Target: DUF2158 domain-containing protein from Gammaproteobacteria.

Target sequence: MILDRKPIYQIGDIVKLNSGGPEMVIFKATSPAKRPFDFTGNYQCQWFAGQKLESAKFAEASLTLISRKID

Starting antibody Fv (each chain numbered sequentially, with H: for heavy, L: for light and no prefix for the target): VH: QVQLVQSGAEVKKPGSSVKVSCKASGGNVLDYSIHWVRQAPGQGLEWIGRIGQRKLTANYNQKFKGRATITADKSTSTAYMELSSLRSEDTAVYYCARPGYYGGYYLDYWGQGTLVTVSS VL: QIQLTQSPSSLSASVGDRVTITCSASSSDLHIYWYQQKPGKAPKAWIYYNENLVSGVPSRFSGSGSGTDYTLTISSLQPEDFATYYCQQDLFHIGTFGGGTKVEIK

Backbone model:
Amino acid sequence: MILDRKPIYQIGDIVKLNSGGPEMVIFKATSPAKRPFDFTGNYQCQWFAGQKLESAKFAEASLTLISRKID
Amino acid sequence: QVQLVQSGAEVKKPGSSVKVSCKASGGNVLDYSIHWVRQAPGQGLEWIGRIGQRKLTANYNQKFKGRATITADKSTSTAYMELSSLRSEDTAVYYCARPGYYGGYYLDYWGQGTLVTVSS
Amino acid sequence: QIQLTQSPSSLSASVGDRVTITCSASSSDLHIYWYQQKPGKAPKAWIYYNENLVSGVPSRFSGSGSGTDYTLTISSLQPEDFATYYCQQDLFHIGTFGGGTKVEIK
Repeated sequence: MILDRKPIYQIGDIVKLNSGGPEMVIFKATSPAKRPFDFTGNYQCQWFAGQKLESAKFAEASLTLISRKID
Repeated sequence: QVQLVQSGAEVKKPGSSVKVSCKASGGNVLDYSIHWVRQAPGQGLEWIGRIGQRKLTANYNQKFKGRATITADKSTSTAYMELSSLRSEDTAVYYCARPGYYGGYYLDYWGQGTLVTVSS
Repeated sequence: QIQLTQSPSSLSASVGDRVTITCSASSSDLHIYWYQQKPGKAPKAWIYYNENLVSGVPSRFSGSGSGTDYTLTISSLQPEDFATYYCQQDLFHIGTFGGGTKVEIK
């Protein structure tokens, strides 16, 4: 179990996979079902594939920051 | 306590431009992102755009892209929204707003509004 | 750019009624914010991230929804709740509003 791990991205930040691909928005940091305040190290991210808004989970280490929502 | 103070009402002719200012009374307006929202008489809210606090990056409603310019001046701690090629349909109250401590487009603090009237 | 459609555009209700306002989105799985606005005043933030009440908002208000359909519900309407309610989304830093729902006294 990951304890005291803190997310480095915020909801609304724009990221991309280190391996390439589209810009994505951070929808939320994920947590275990029974521990809603614990960060698992993964984010649910969203991006457009054409007109369809797609969603998937990605590990924090696999992401590169493009912009903060506060930029 | 934060208050957003906007410039005064303006009367403009079609084809001209208007620039509305927004300043925080109890701090720097640039401590947070600043959003611009308008409301025509008897109509709903219409988001114009925003400017981020760190890099001053602006994002716009597609409807206003090419006509709206949102900027900020760090030296005067003032945010601006300029709308060009004005038409009668641009008559509205223009608000600046910022998020609360939790961020996002959760617009918690609003300016008093600036009436812009476009008439010949 | 995402479109938000609110329904109804207006409604009449009595004190004590259960009121439901809907916000339908052109794309699924959004963060929806709700605002309350009274005549002559700036809007007030009311609900954020679909279901979270802004501090000070009475517990008779709730937000819910997923996919393309989101709701604001007032479980027992009070005199101070007569206002216009707006939904908003902020995907990719584009803050689109819905058209609003005016709640009037019957």

All structures and binding outcomes here were computed, and none was measured.

## Variant 1: H:G104D + L:D29V + L:F92Y

This combination ranked far worse than the start, which remained the baseline. In CDR-L3, L:F92 had nestled against the largely nonpolar patch of I14, E23, M24, V25 and F48. The L:D29 backbone had hydrogen-bonded to Q46, and H:G104 had grazed K69. The variant could not be placed reliably on the target. Burying a tyrosine hydroxyl may have been costly, but no single replacement could be blamed.

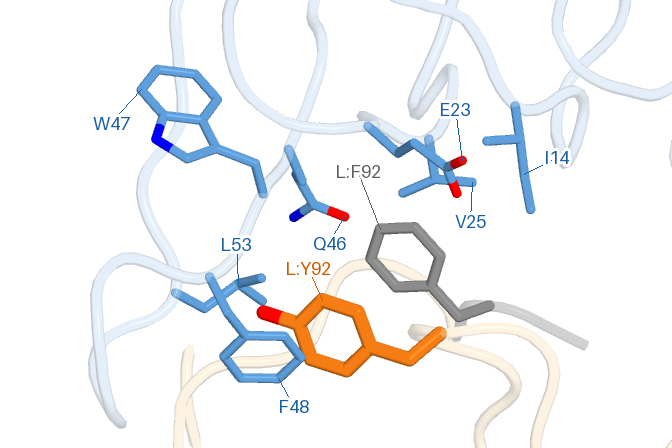
L:F92Y overlaid on the baseline pose near I14, V25 and F48, with the old side chain gray, the new one orange and target residues blue. Dashes in these pictures mark polar contacts in a single prediction; only those that persist from model to model count as bonds in the text.

## Variant 2: H:T57R + L:D29G + L:H31Y

Predicted affinity rose sharply, and all three replacements entered the baseline. In CDR-L1, L:Y31 lay against I11 and F27 and hydrogen-bonded to the F27 backbone, as histidine had, while L:G29 kept the backbone bond to Q46. In CDR-H2, H:R57 retained the main-chain bond to D71 but exchanged threonine's additional hydrogen bond for packing, and H:K55 lost its salt bridge to D71. The larger tyrosine ring may have covered the hydrophobic surface better, though such similar contacts did not establish the source of the gain.

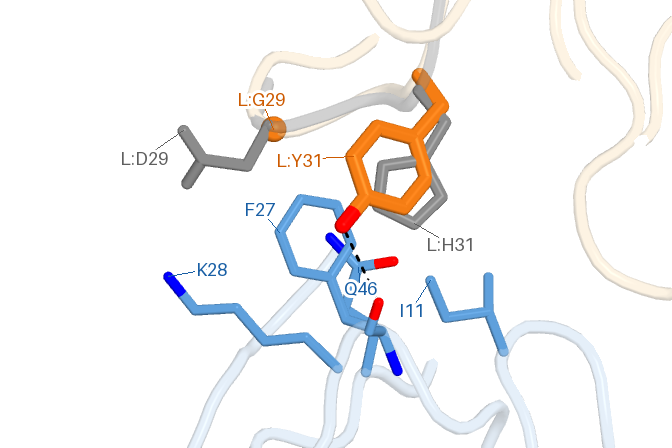
L:H31Y and L:D29G beside I11, F27, K28 and Q46.

## Variant 3: H:Q53F

Phenylalanine at this CDR-H2 position ranked better and was carried forward. Glutamine had made a main-chain hydrogen bond with I70, whereas H:F53 only brushed that residue. H:R57 gained contact with S67, but H:R54 lost its backbone bond to I70 along with its packing and salt bridge with D71. These changes, mostly losses, did not explain the improvement.

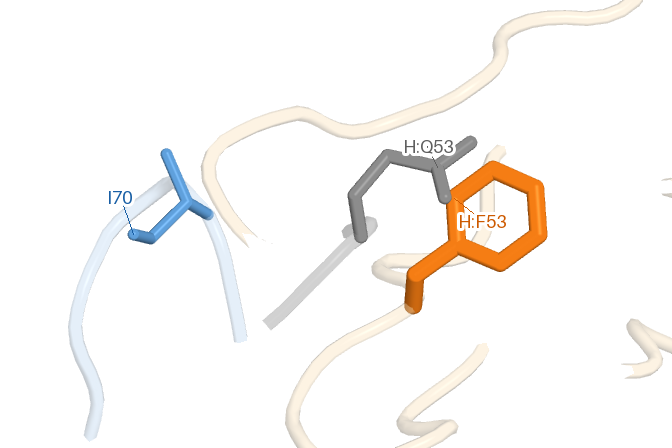
H:Q53F next to I70.

## Variant 4: L:L91I

Predicted affinity was essentially unchanged, so the baseline kept leucine. In CDR-L3, L:L91 had touched V25, F48 and L53, while isoleucine reached only V25 and L53. An aliphatic side chain of either shape apparently suited this hydrophobic patch.

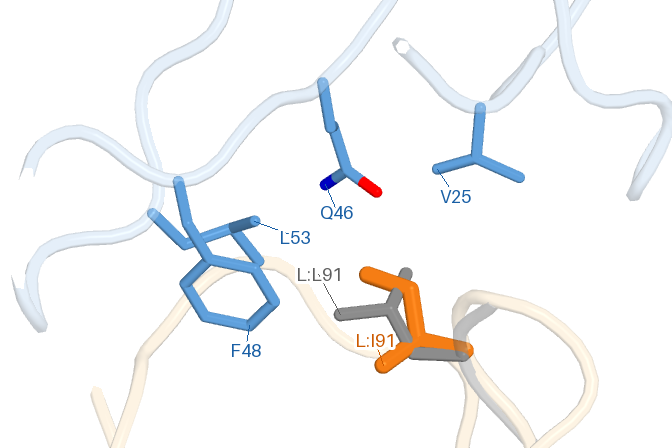
L:L91I among V25, Q46, F48 and L53.

## Variant 5: H:D31W

This CDR-H1 replacement ranked level with the baseline and was not kept. Aspartate and tryptophan both merely skimmed I70, suggesting a tolerant position at the rim. Elsewhere, the H:R50 hydrogen bond moved from the K69 backbone to that of D71, H:R54 regained its D71 salt bridge, and the H:G104 backbone bonded to K69. H:R57 lost its S67 contact and main-chain bond to D71, perhaps offsetting those gains.

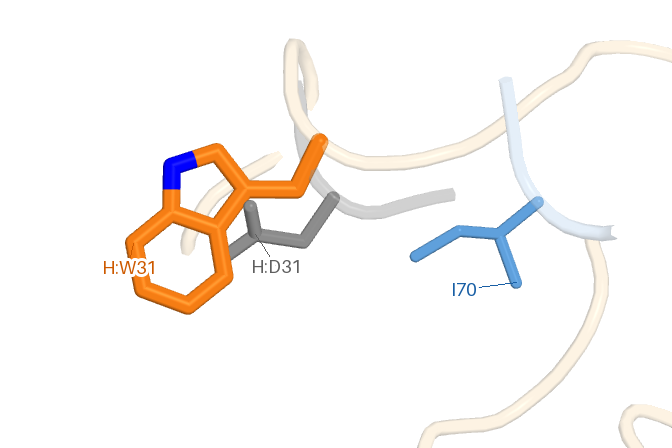
H:D31W near I70.

## Variant 6: H:S33R + L:S28M

The pair was predicted to destabilize the complex severely and was set aside. H:S33 in CDR-H1 had made no lasting contact, but arginine reached I70, while H:R57 lost its S67 contact and backbone bond to D71. L:M28, like serine, hardly met L53. A bulky cation near K69 may have caused crowding or repulsion, although its effect was not isolated.

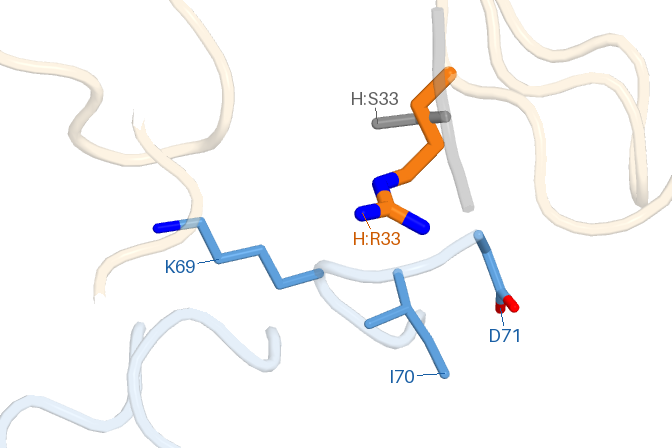
H:S33R alongside K69, I70 and D71.

## Variant 7: L:Y33A

Alanine left the ranking about where it was, and the baseline stood. The CDR-L1 tyrosine had made only glancing contact with K69, and alanine had no consistent partner. Meanwhile, H:Y102 gained contact with Q10 and I70, and L:H93 with R68. The ring seemed dispensable, or other residues made up for its loss.

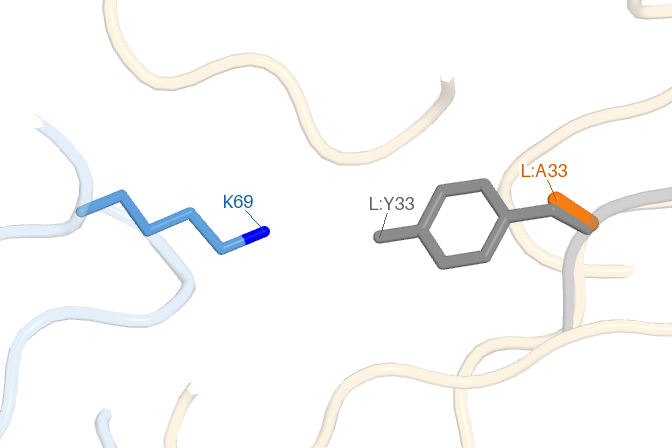
L:Y33A near K69.

## Variant 8: H:R50F

Predicted affinity fell steeply, so arginine stayed. From CDR-H2, H:R50 had hydrogen-bonded to the K69 backbone, whereas phenylalanine scarcely reached K69. H:R57 also lost its S67 contact and backbone bond to D71. New interactions of H:K55 with D71, H:Y105 with K69 and L:H93 with R68 did not compensate. The exposed backbone of the target's C-terminal tail probably favored a long hydrogen-bond donor over a nonpolar ring.

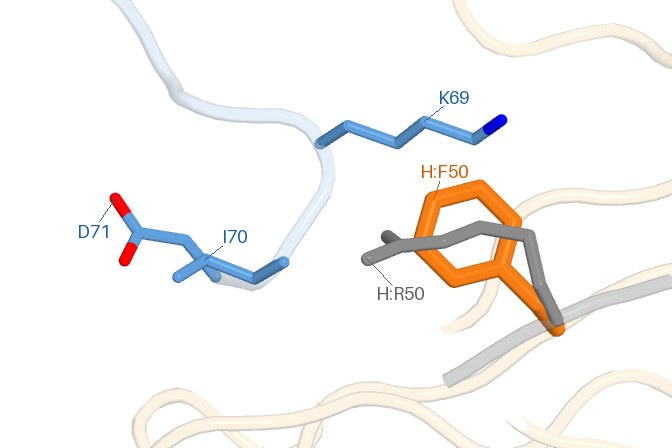
H:R50F beside K69, I70 and D71.

## Variant 9: H:Y32M + L:L30Y

These replacements ranked far lower and were dropped. H:Y32 in CDR-H1 had only grazed I70, as L:L30 in CDR-L1 had F27 and L53, yet the variant yielded no dependable binding geometry. Such light contacts could not explain the loss. Either original residue may have supported the shape of its loop.

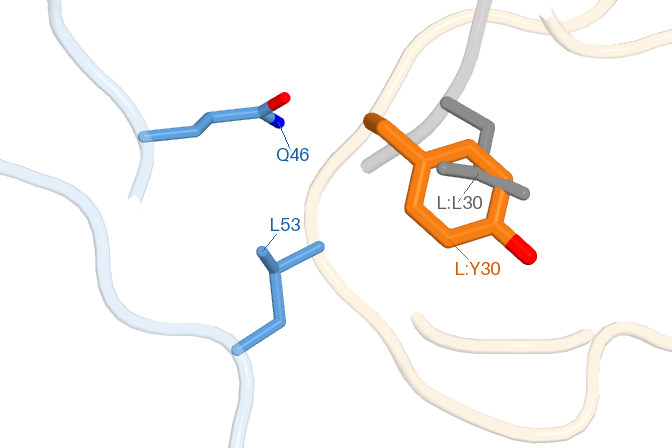
L:L30Y with Q46 and L53.

## Variant 10: H:R50P + H:L56D

Together, these CDR-H2 replacements were expected to reduce affinity greatly, and neither was retained. H:R50 had bonded to the K69 backbone and H:L56 had lightly touched D71, but the new complex was too uncertain to interpret. Proline, like phenylalanine, could not supply arginine's hydrogen bond and might also have distorted the strand. Aspartate might have repelled D71.

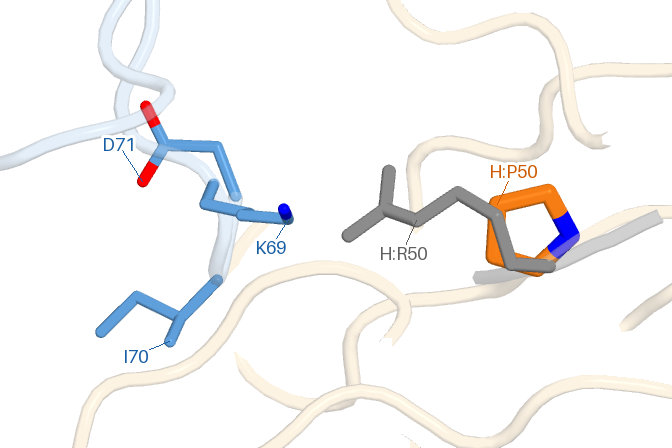
H:R50P superimposed on the baseline pose near K69, I70 and D71.

## Variant 11: H:L56G

Glycine made no appreciable difference to predicted affinity and was not adopted. Both residues sat at the fringe of D71, suggesting that the leucine side chain contributed little. Its removal alone was therefore an unlikely explanation for the preceding result.

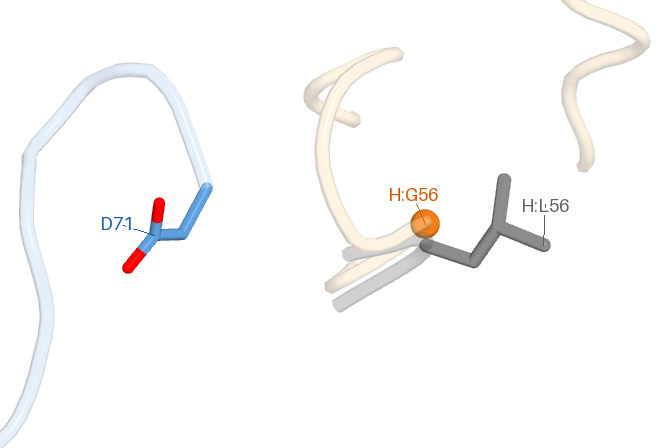
H:L56G next to D71.

## Variant 12: L:G29E + L:Y31V

This CDR-L1 pair ranked much worse, leaving the baseline intact. L:E29 preserved the backbone bond to Q46. L:V31, however, only brushed F27, losing tyrosine's packing against I11 and F27 and its hydrogen bond to the F27 backbone. A short side chain without a donor plausibly accounted for the drop, though glutamate could have contributed.

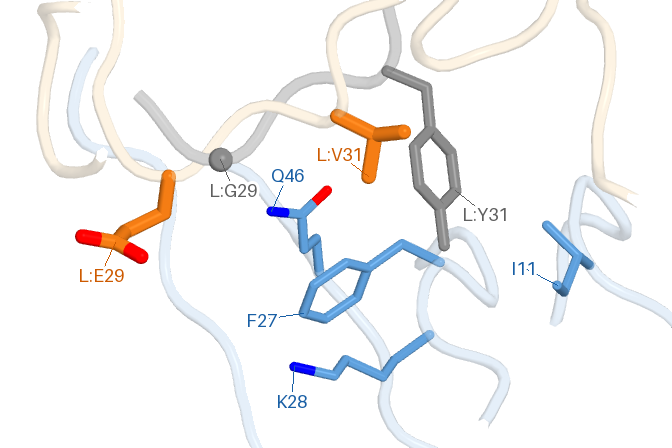
L:Y31V and L:G29E beside I11, F27, K28 and Q46.

## Variant 13: H:R57K + L:Y49L + L:H93L

A large fall in predicted affinity kept this set out of the baseline. In CDR-L3, L:L93 still contacted I14 and K69 but lacked histidine's hydrogen bond to the G12 backbone. In CDR-L2, L:L49 lost tyrosine's contact with I11. H:K57 rested against D71 without arginine's S67 contact or the main-chain bond. A new H:G52 backbone bond to D71 and H:Y105 contact with I11 were insufficient, and any of the replacements could have been responsible.

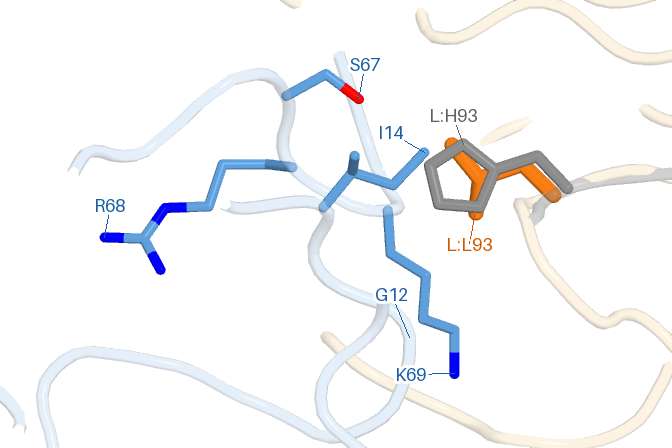
L:H93L among G12, I14, S67, R68 and K69.

## Variant 14: H:P99M + L:S28G

This pair was predicted to stabilize the complex and joined the baseline. In CDR-H3, proline had made no persistent contact, whereas H:M99 lay against K69. H:S33 also gained contact with I70, while L:G28 stayed as marginal to L53 as serine had been. Flexible, nonpolar methionine may have suited the aliphatic stem of K69, although glycine's contribution could not be separated.

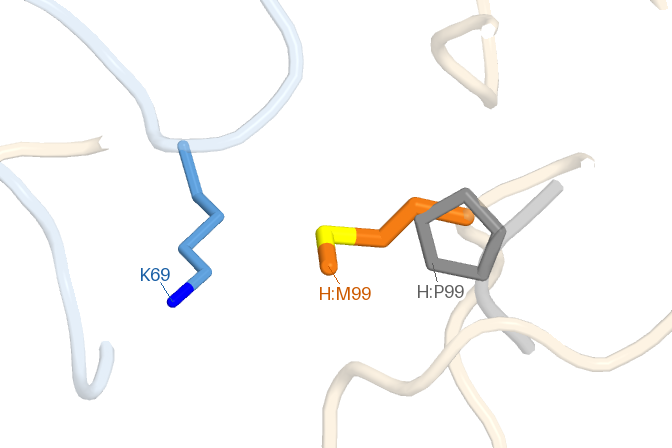
H:P99M next to K69.

## Variant 15: L:L30F + L:F92W + L:H93W

The three replacements ranked far lower and were not carried forward. L:W92 kept I14, E23, M24 and V25 but lost W47 and F48. L:W93 still touched I14 and K69, added S67, and hydrogen-bonded to the backbone of K69 instead of G12. L:F30 only skimmed F27. L:I2 and L:L91 also lost F48, and L:S27 lost L53, while the heavy chain gained polar contacts with R68 and I70. The added bulk may have pushed the light chain away from the hydrophobic strands.

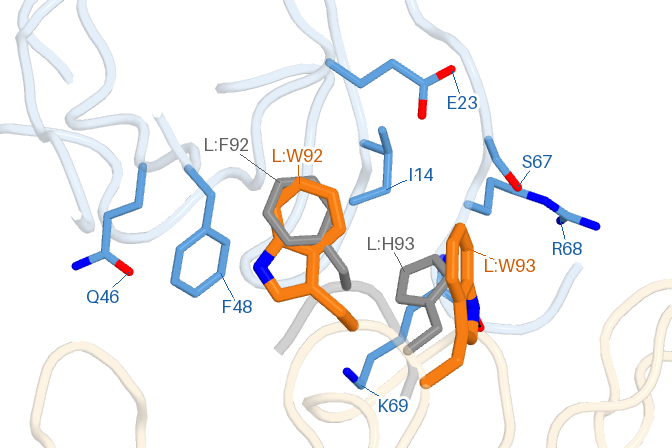
L:F92W and L:H93W with I14, E23, F48, S67 and K69.

## The final design

Variant 14 was the best overall and ranked far higher than the start. It carried H:Q53F + H:T57R + H:P99M + L:S28G + L:D29G + L:H31Y, and its interface was predicted with confidence.

Final sequences: VH: QVQLVQSGAEVKKPGSSVKVSCKASGGNVLDYSIHWVRQAPGQGLEWIGRIGFRKLRANYNQKFKGRATITADKSTSTAYMELSSLRSEDTAVYYCARMGYYGGYYLDYWGQGTLVTVSS VL: QIQLTQSPSSLSASVGDRVTITCSASSGGLYIYWYQQKPGKAPKAWIYYNENLVSGVPSRFSGSGSGTDYTLTISSLQPEDFATYYCQQDLFHIGTFGGGTKVEIK

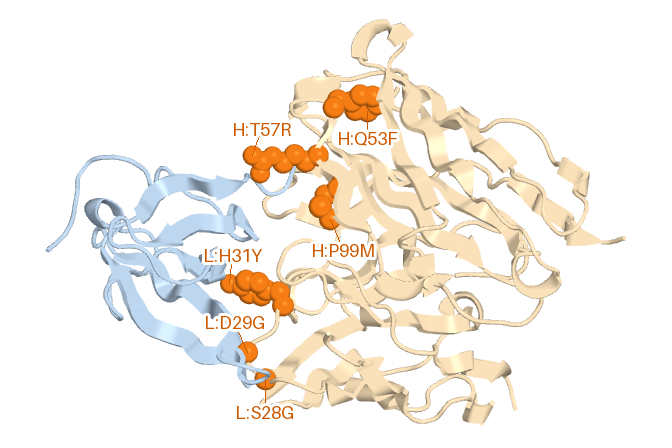
The whole final complex, with the target pale blue, the binder pale orange and side chains that differ from the start as orange spheres.

## What the predictions favored

On the target's strands, the predictions favored closely fitted hydrophobic residues: L:F92 across I14, M24, V25, W47 and F48, with leucine or isoleucine at L:91 against V25 and L53. Nearby, they favored rings able to both pack and hydrogen-bond to the target backbone, with L:Y31 at F27 and L:H93 at I14 and G12. L:Y31 and L:Y49 together covered I11.

Along the tail, the clearest preference was for H:R50 as a donor to the K69 backbone. In the final model, H:M99 and H:Y105 lay against K69, L:D90 formed a salt bridge with it, H:R54 paired with D71, and H:R57 contacted S67. H:F53 was preferred to glutamine for reasons the contacts left unclear.

The predictions argued against a nonpolar residue at H:50. Less certainly, because these replacements came in combinations, they disfavored larger rings at L:30, L:92 and L:93, aliphatic residues at L:31, L:49 and L:93, and arginine at H:33. H:31, H:56 and L:33 each tolerated a substantial replacement, with no predicted gain.